# Nanobody edits at the surface of a Fructobacillus WGR domain-containing protein

The nanobody covers a surface of β-strands and flanking loops on its target, a WGR domain-containing protein from Fructobacillus. Leucine and aromatic residues share the strands with acidic side chains, while the loops supply prolines, histidines and a glycine.

Target sequence, possibly one domain of the protein: MANEADIRAIVQTIEPLFKKLHNTLYEIILVDIEKKQTINVFFEWGRIGHATISRQVKAVSYRSEQEKASFLKALKAKTPLPISWQ

Starting nanobody (VHH): QVQLVEYGGGSVQAGGYLRLSCVASGSIDSFLYVGWYRQAPGKERELVASITSWDDIYYADSVKGRFTISRDNAKNTVYLQMNSLKPEDTAVYYCAAVPPRRLSKIYWGQGTQVTVSS

Modelled complex:
Amino acid sequence: MANEADIRAIVQTIEPLFKKLHNTLYEIILVDIEKKQTINVFFEWGRIGHATISRQVKAVSYRSEQEKASFLKALKAKTPLPISWQ
Amino acid sequence: QVQLVEYGGGSVQAGGYLRLSCVASGSIDSFLYVGWYRQAPGKERELVASITSWDDIYYADSVKGRFTISRDNAKNTVYLQMNSLKPEDTAVYYCAAVPPRRLSKIYWGQGTQVTVSS
Repeated sequence: MANEADIRAIVQTIEPLFKKLHNTLYEIILVDIEKKQTINVFFEWGRIGHATISRQVKAVSYRSEQEKASFLKALKAKTPLPISWQ
Repeated sequence: QVQLVEYGGGSVQAGGYLRLSCVASGSIDSFLYVGWYRQAPGKERELVASITSWDDIYYADSVKGRFTISRDNAKNTVYLQMNSLKPEDTAVYYCAAVPPRRLSKIYWGQGTQVTVSS
């Protein structure tokens, strides 16, 4: 399934960036571009109280709301990181 | 808006214990980070313990083995169990929280006094 490949790519791209420093926060931000039926996936991090760094790690296409929901569920299952919509 | 309120402060003798609570309310239903800080008179505010939404826990060396941080997400509450208290633990204790999508934004409580007498 393309969904599994997309999840794997996201996790593999984030892994070297998620250094788990105690003074640094990390999160995944999803941006839904409805006109394109595409979710832009960002990894964001920053020292507490400082400006964040944001890197787009993947763009994921969907054909229905069910596919979007399935992608979110699968991503949540593969990472402990908080995931938020923008 | 987000509001944080600390509970559980008070006065105890050295060797005693206290349990602090940080209760969150308002427009935020989750936090990426909650930290307990303390500030004694004339000193800078220092991080004592923290917990992230992915369960990364930190303790300052001065409290390791004596303090335990935990959370109850259903109640939007973070706890600090303080055991084997020492006079050096005397301070105003503050909770601070960082919400999702606003990693540069820190919300602070008003603080609760902890006094440990010898």

Every structure and outcome described here is a prediction, with no binding measurements behind it. Numbering is sequential along each chain and follows no antibody scheme.

In the starting model, CDR1 lies over target L25, E27, I48 and P82. CDR2 meets target H22 and a patch that includes F18, Y26 and P80 to P82. CDR3 spans the L25 strand, the I48 loop and S84 of the target. Each mutant is made from, and compared with, the parent sequence, meaning the best design up to that point.

## CDR3 at the target's I48 loop and E27

The CDR3 edit I106L leaves predicted binding about the same and is not kept. Isoleucine contacts target I48 and G49, whereas leucine reaches only I48. Binder L32 meanwhile gains contact with target L25, so the small changes may offset each other.

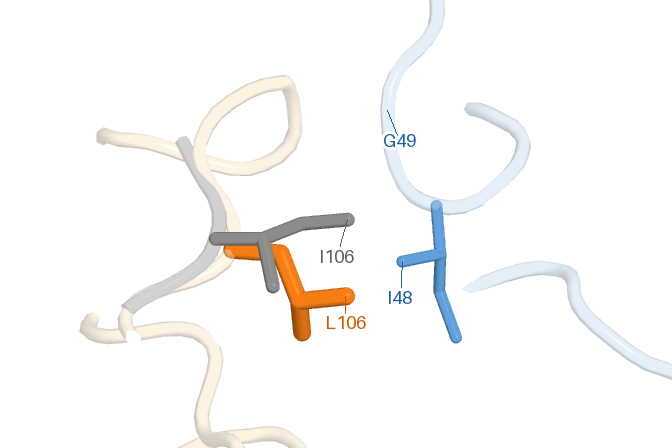
I106L beside target I48 and G49, with the old side chain gray, the new one orange and target residues blue. In every panel, a dashed line is a polar contact in that particular model; the description keeps to bonds found in a majority of the models.

R101A, also in CDR3, is disfavored by the calculation and is dropped. The arginine hydrogen-bonds through its backbone to target E27 and rests against I29 and S84. With alanine, the binder cannot be placed reliably, which suggests that the long side chain helps hold the loop in position.

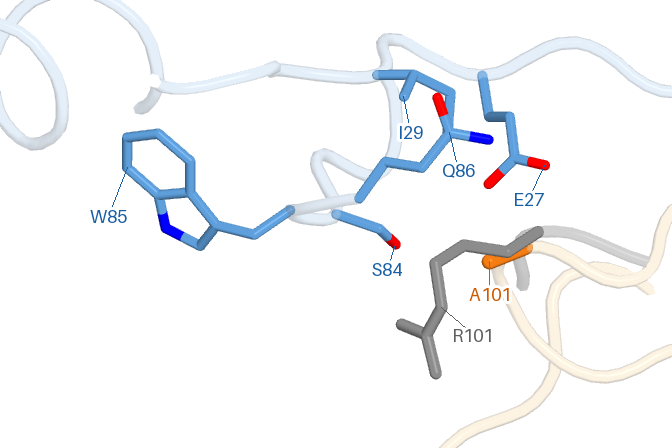
R101A with target E27, I29, S84, W85 and Q86.

## Around target Y26 and P82

W54Y in CDR2 is expected to give a stronger binder and enters the parent sequence. Tyrosine retains the tryptophan's contacts with target F18, Y26, P80, L81 and P82, gives up L25, and adds a hydrogen bond to the Y26 backbone. Binder L32 picks up contact with L25. A ring bearing a hydroxyl appears to suit this nonpolar patch with its accessible backbone.

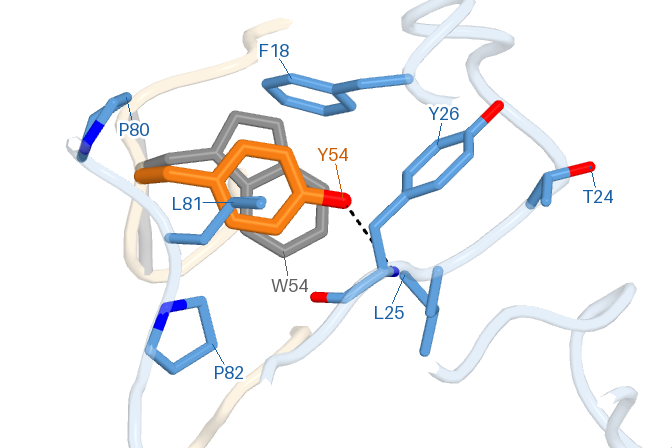
W54Y with target F18, T24, L25, Y26 and P80 to P82.

The pair L32I in CDR1 and S104N in CDR3 is favored by the calculation, and both edits are carried forward. Isoleucine meets target L25, E27 and P82, as leucine does. Asparagine settles against target G49 and H50, which the shorter serine only grazes. That extra reach is a plausible cause, although neither edit is tested alone.

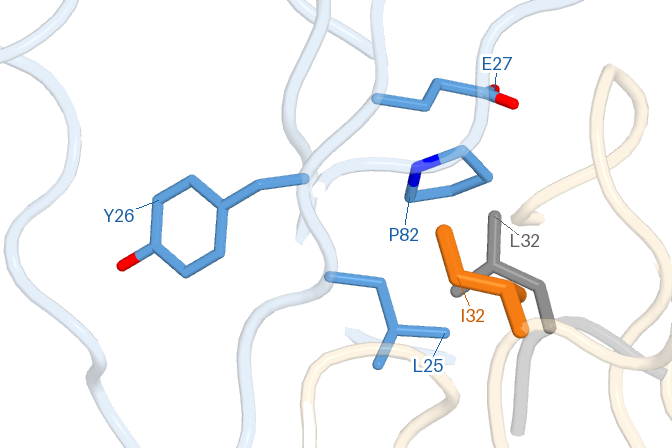
L32I with target L25, Y26, E27 and P82.

## The target's I48 and H22 loops

Repeated in this parent sequence, I106L is again about neutral in the calculation and is not adopted. Leucine keeps target I48 and loses G49. The backbone hydrogen bond between binder L103 and target G49 also disappears, as does the contact of binder N104 with target H50, so these interactions seem dispensable here.

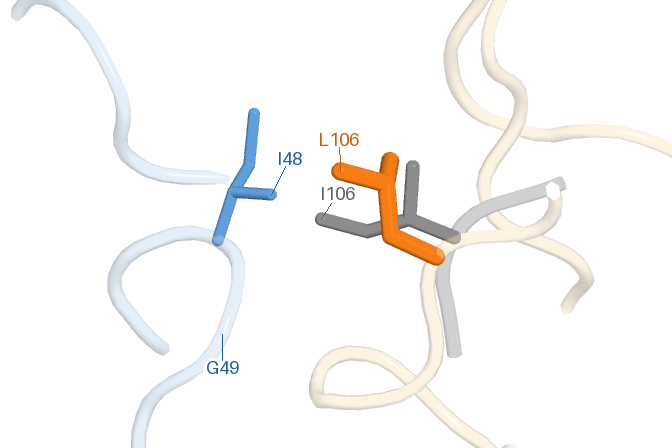
I106L with target I48 and G49.

Combining Y58I in CDR2 with I106T is expected to make a weaker binder, and the parent sequence stands. Position 58 still contacts target H22, but T106 loses G49 and only brushes I48. The L103 and N104 interactions lost in the preceding mutant vanish again. A small polar threonine may cover target I48 poorly, though Y58I could share the blame.

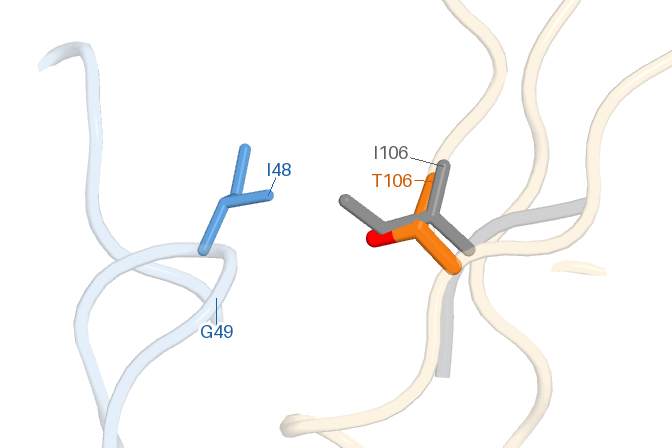
I106T with target I48 and G49.

## Across the central strands and their borders

Y58T with R101T is strongly disfavored and is discarded. In the parent sequence, Y58 lies against target H22, while R101 contacts S84 and hydrogen-bonds with E27 and the W85 backbone. The mutant yields no dependable model of the complex. This echoes R101A and fits a need for arginine, without excluding an effect of Y58T.

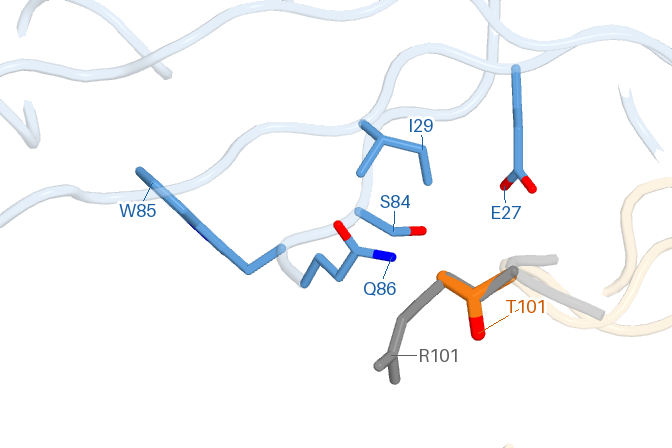
R101T with target E27, I29, S84, W85 and Q86.

The mutant carrying Y54T, D56E, N104L and I106M is expected to be a far weaker binder and is rejected. Its placement is too uncertain to assign new contacts. The edits remove the ring from the target's Y26 patch, lengthen a CDR2 aspartate that skims K20 to H22, and alter residues facing I48 to H50. Losing the ring is a likely cost, but the effects cannot be separated.

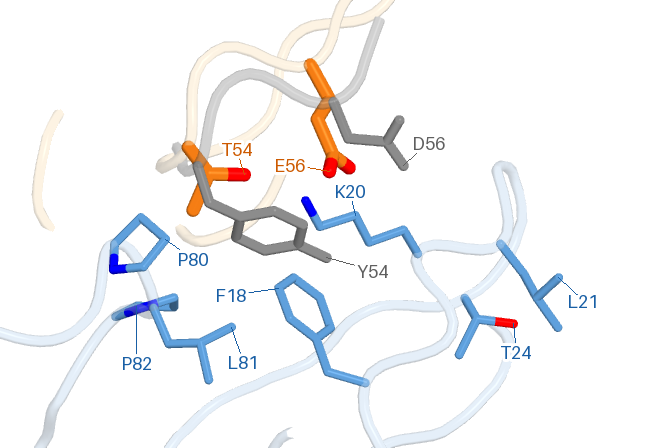
Y54T and D56E with target F18, K20, L21, T24 and P80 to P82.

The calculation also strongly disfavors Y33F in CDR1 paired with L103V in CDR3, so neither is kept. F33 preserves the tyrosine's contacts with target L25 and I48. V103 retains target L25, T52 and the backbone bond to G49 but no longer reaches E27 or W45, and binder I106 loses G49. Valine may be too short for this site, although the missing hydroxyl at 33 could matter too.

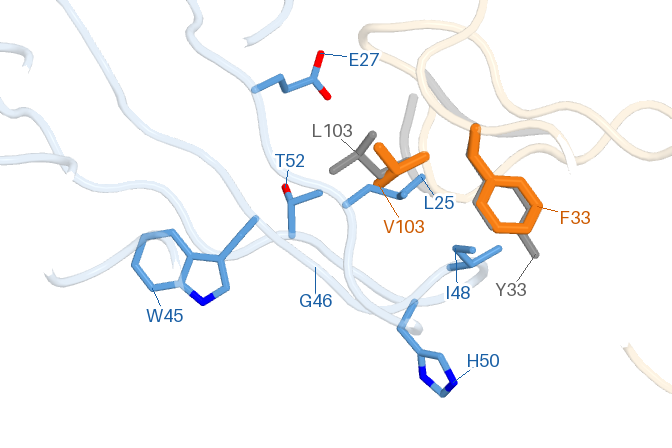
L103V and Y33F with target L25, E27, W45, G46, I48, H50 and T52.

## Target H22 and the P82 edge

Y58H together with the CDR3 edit P100T is favored, and this mutant becomes the parent sequence. Histidine maintains the contact with target H22. Proline at 100 makes only glancing contact with target E27 and S84, whereas threonine sits against P82. Removing the proline's backbone constraint may let the loop settle, though either edit could supply the gain.

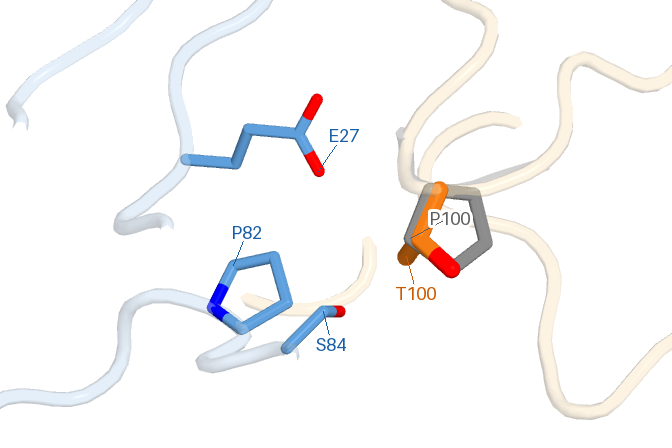
P100T with target E27, P82 and S84.

Pairing the reversion Y54W with T100R is expected to give a weaker binder, and both edits are dropped. Tryptophan regains target L25 but forfeits the bond to the Y26 backbone. Arginine trades the P82 contact for hydrogen bonds to target S84 and the I83 backbone. The result agrees with the earlier preference for tyrosine and shows that new hydrogen bonds need not improve a mutant overall.

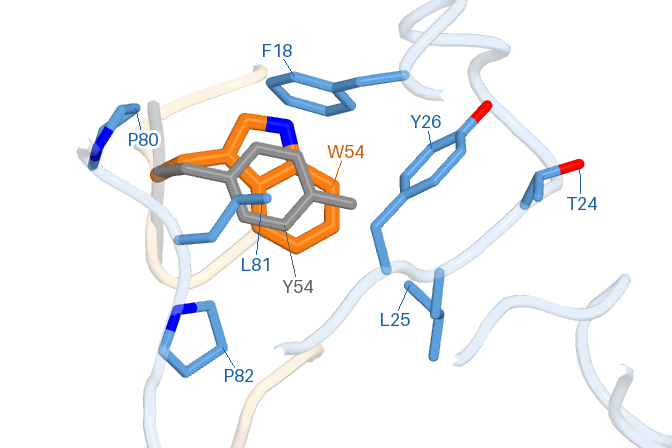
Y54W with target F18, T24, L25, Y26 and P80 to P82.

## The target's K20 loop and aromatic patches

D56K with L103M is disfavored, leaving the parent sequence unchanged. Aspartate lightly touches target K20, L21 and H22, while lysine only grazes K20. Methionine keeps target L25, E27 and T52 and adds Y26, W45 and a backbone bond to G49, gains that do not explain the decline. Charge repulsion near K20 or the cost of ordering a flexible methionine might.

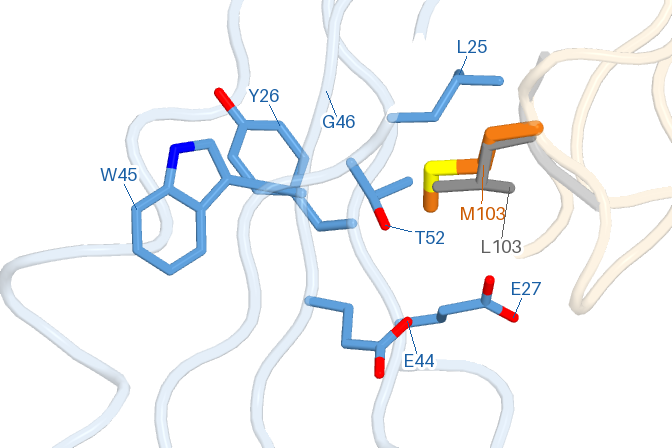
L103M with target L25, Y26, E27, E44, W45, G46 and T52.

Y54N alone is expected to produce a much weaker binder and is not retained. Tyrosine spans target F18, Y26 and P80 to P82, but with asparagine no trustworthy binding arrangement emerges. The ability to hydrogen-bond is apparently insufficient without the broad surface of a ring.

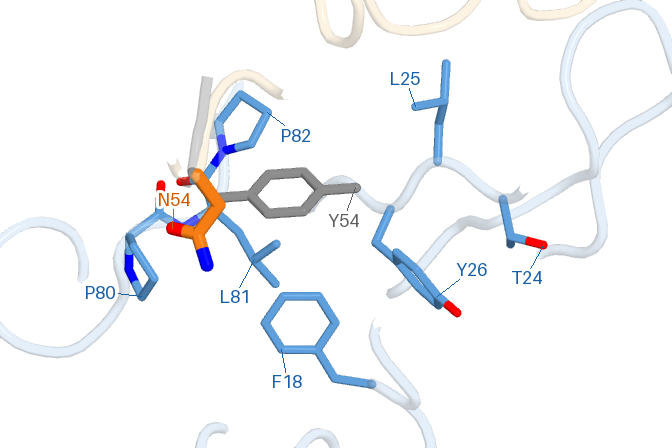
Y54N laid onto the earlier design's pose, with target F18, T24, L25, Y26 and P80 to P82.

Y54V plus the CDR3 edit R102K is heavily disfavored and is set aside. Of the tyrosine's partners, valine keeps only target P82, and K102 loses the arginine's faint contact with E27. Binder I32 gains target E27, but T100 loses P82 and L103 loses E27. The losses at 54 suggest that a small hydrophobic residue cannot replace the ring, though R102K is not tested separately.

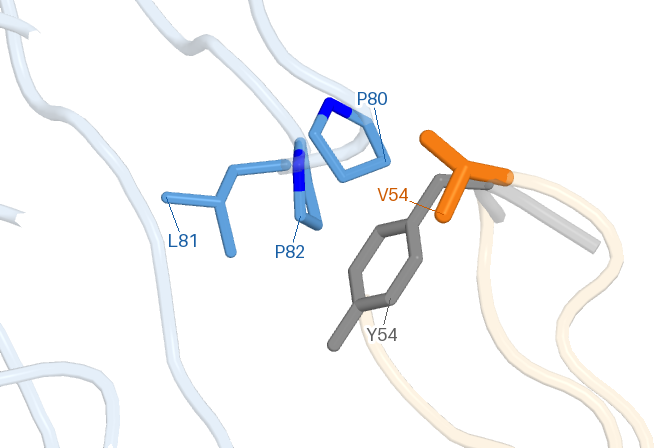
Y54V with target P80, L81 and P82, the old binder laid onto the new pose.

## CDR1 and the contacts at target H22 and I48

The combination of F31L, V34L, H58N and I106L is expected to be a stronger binder, and all four edits pass into the parent sequence. CDR1 positions 31 and 34 have no consistent target contact before or after. Position 58 stays against target H22 and position 106 against I48, while binder D56 gains a hydrogen bond to H22. That bond or altered packing within the nanobody may contribute, but no single edit can be credited, and I106L alone is neutral in earlier backgrounds.

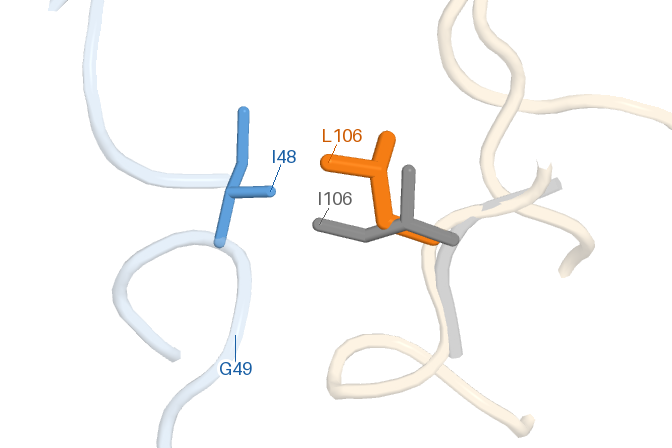
I106L with target I48 and G49.

D56N makes essentially no difference to the calculation, so aspartate stays. Asparagine keeps the hydrogen bond to target H22 and adds one to the K20 backbone. Binder R101 gains target I29, while N104 loses H50. A negative charge at 56 thus seems unnecessary.

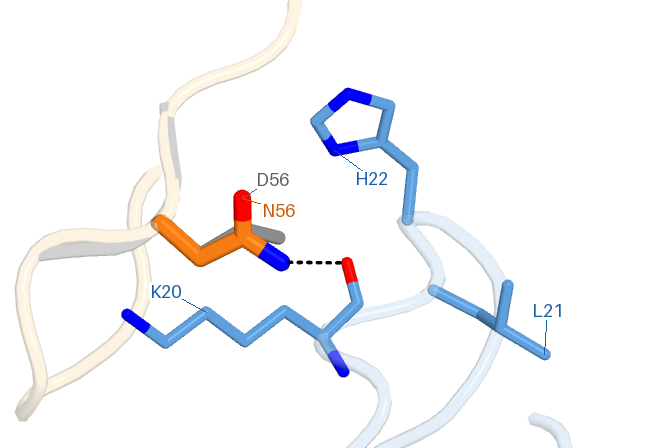
D56N with target K20, L21 and H22.

## The surface around target L25

Together, I32F, Y54F, D56K and L103H are strongly disfavored, and none is kept. The binder shifts on the target. F32 adds E27, F54 gains K20 but loses L81, P82 and the Y26 hydrogen bond, and K56 touches H22 without bonding to it. H103 gives up the leucine's contacts with L25, E27, W45 and T52. Binder S30 and S53 now meet target P82, and binder T52 meets H22, but Y33 loses L25, T100 loses P82 and R101 loses its bond to E27. A polar ring at 103 and the absent hydroxyl at 54 are plausible contributors to this broad disruption.

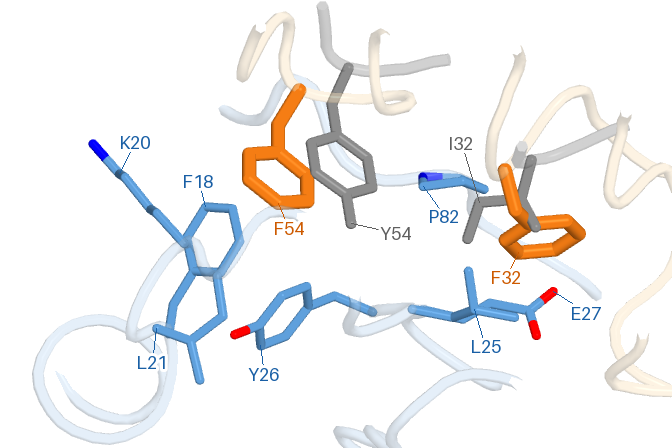
Y54F and I32F with target F18, K20, L21, L25, Y26, E27 and P82.

The single edit Y33I is expected to yield a far weaker binder and is rejected. Tyrosine bridges target L25 and I48, whereas isoleucine scarcely reaches L25, and the binder moves. Binder S53 and Y54 form hydrogen bonds to the target backbone at P80 and T24, respectively, and D56 rests against H22. However, N58 loses H22, V98 loses L25 and R101 loses S84. The tyrosine therefore appears to help seat the whole interface.

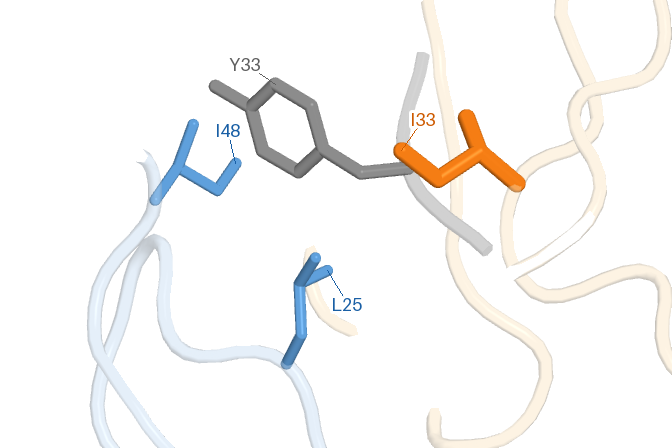
Y33I with target L25 and I48.

## The interface as a whole

The best design overall carries F31L, L32I, V34L, W54Y, Y58N, P100T, S104N and I106L. It is expected to be a far stronger binder than the starting nanobody, and its interface is modelled with confidence.

Its sequence is: QVQLVEYGGGSVQAGGYLRLSCVASGSIDSLIYLGWYRQAPGKERELVASITSYDDINYADSVKGRFTISRDNAKNTVYLQMNSLKPEDTAVYYCAAVPTRRLNKLYWGQGTQVTVSS

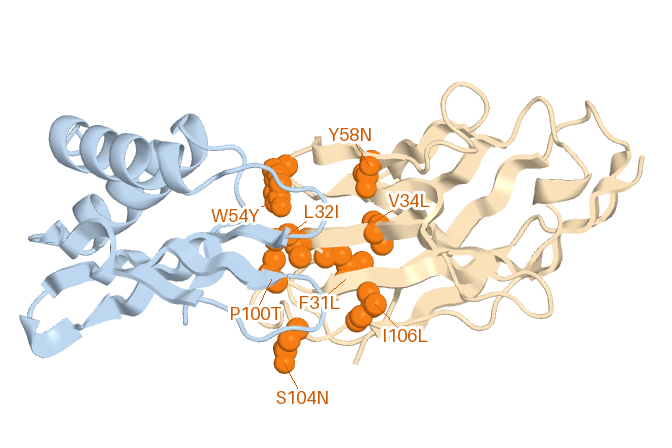
The whole final complex, with the target pale blue, the binder pale orange and side chains that differ from the start as orange spheres.

The predictions favor an interface carried by binder positions 33, 54, 101 and 103. Tyrosine at 54 covers target F18, Y26 and P80 to P82 while bonding to the Y26 backbone, and tyrosine at 33 bridges L25 and I48. Arginine at 101 links target E27 with S84 and W85. Leucine at 103 fits among target L25, E27, W45 and T52, although its replacements are tested only alongside other edits.

Around this core, the favored designs place aliphatic residues at binder 32 and 106, facing target L25 and I48, and modest polar residues at 58, 100 and 104. Aspartate and asparagine serve about equally at 56, where each can hydrogen-bond to target H22.

The predictions argue most directly against removing the ring at 33 or 54 and against shortening R101. Less certainly, since the evidence comes from combined edits, they disfavor lysine at 56, threonine at 106, and valine, methionine or histidine at 103.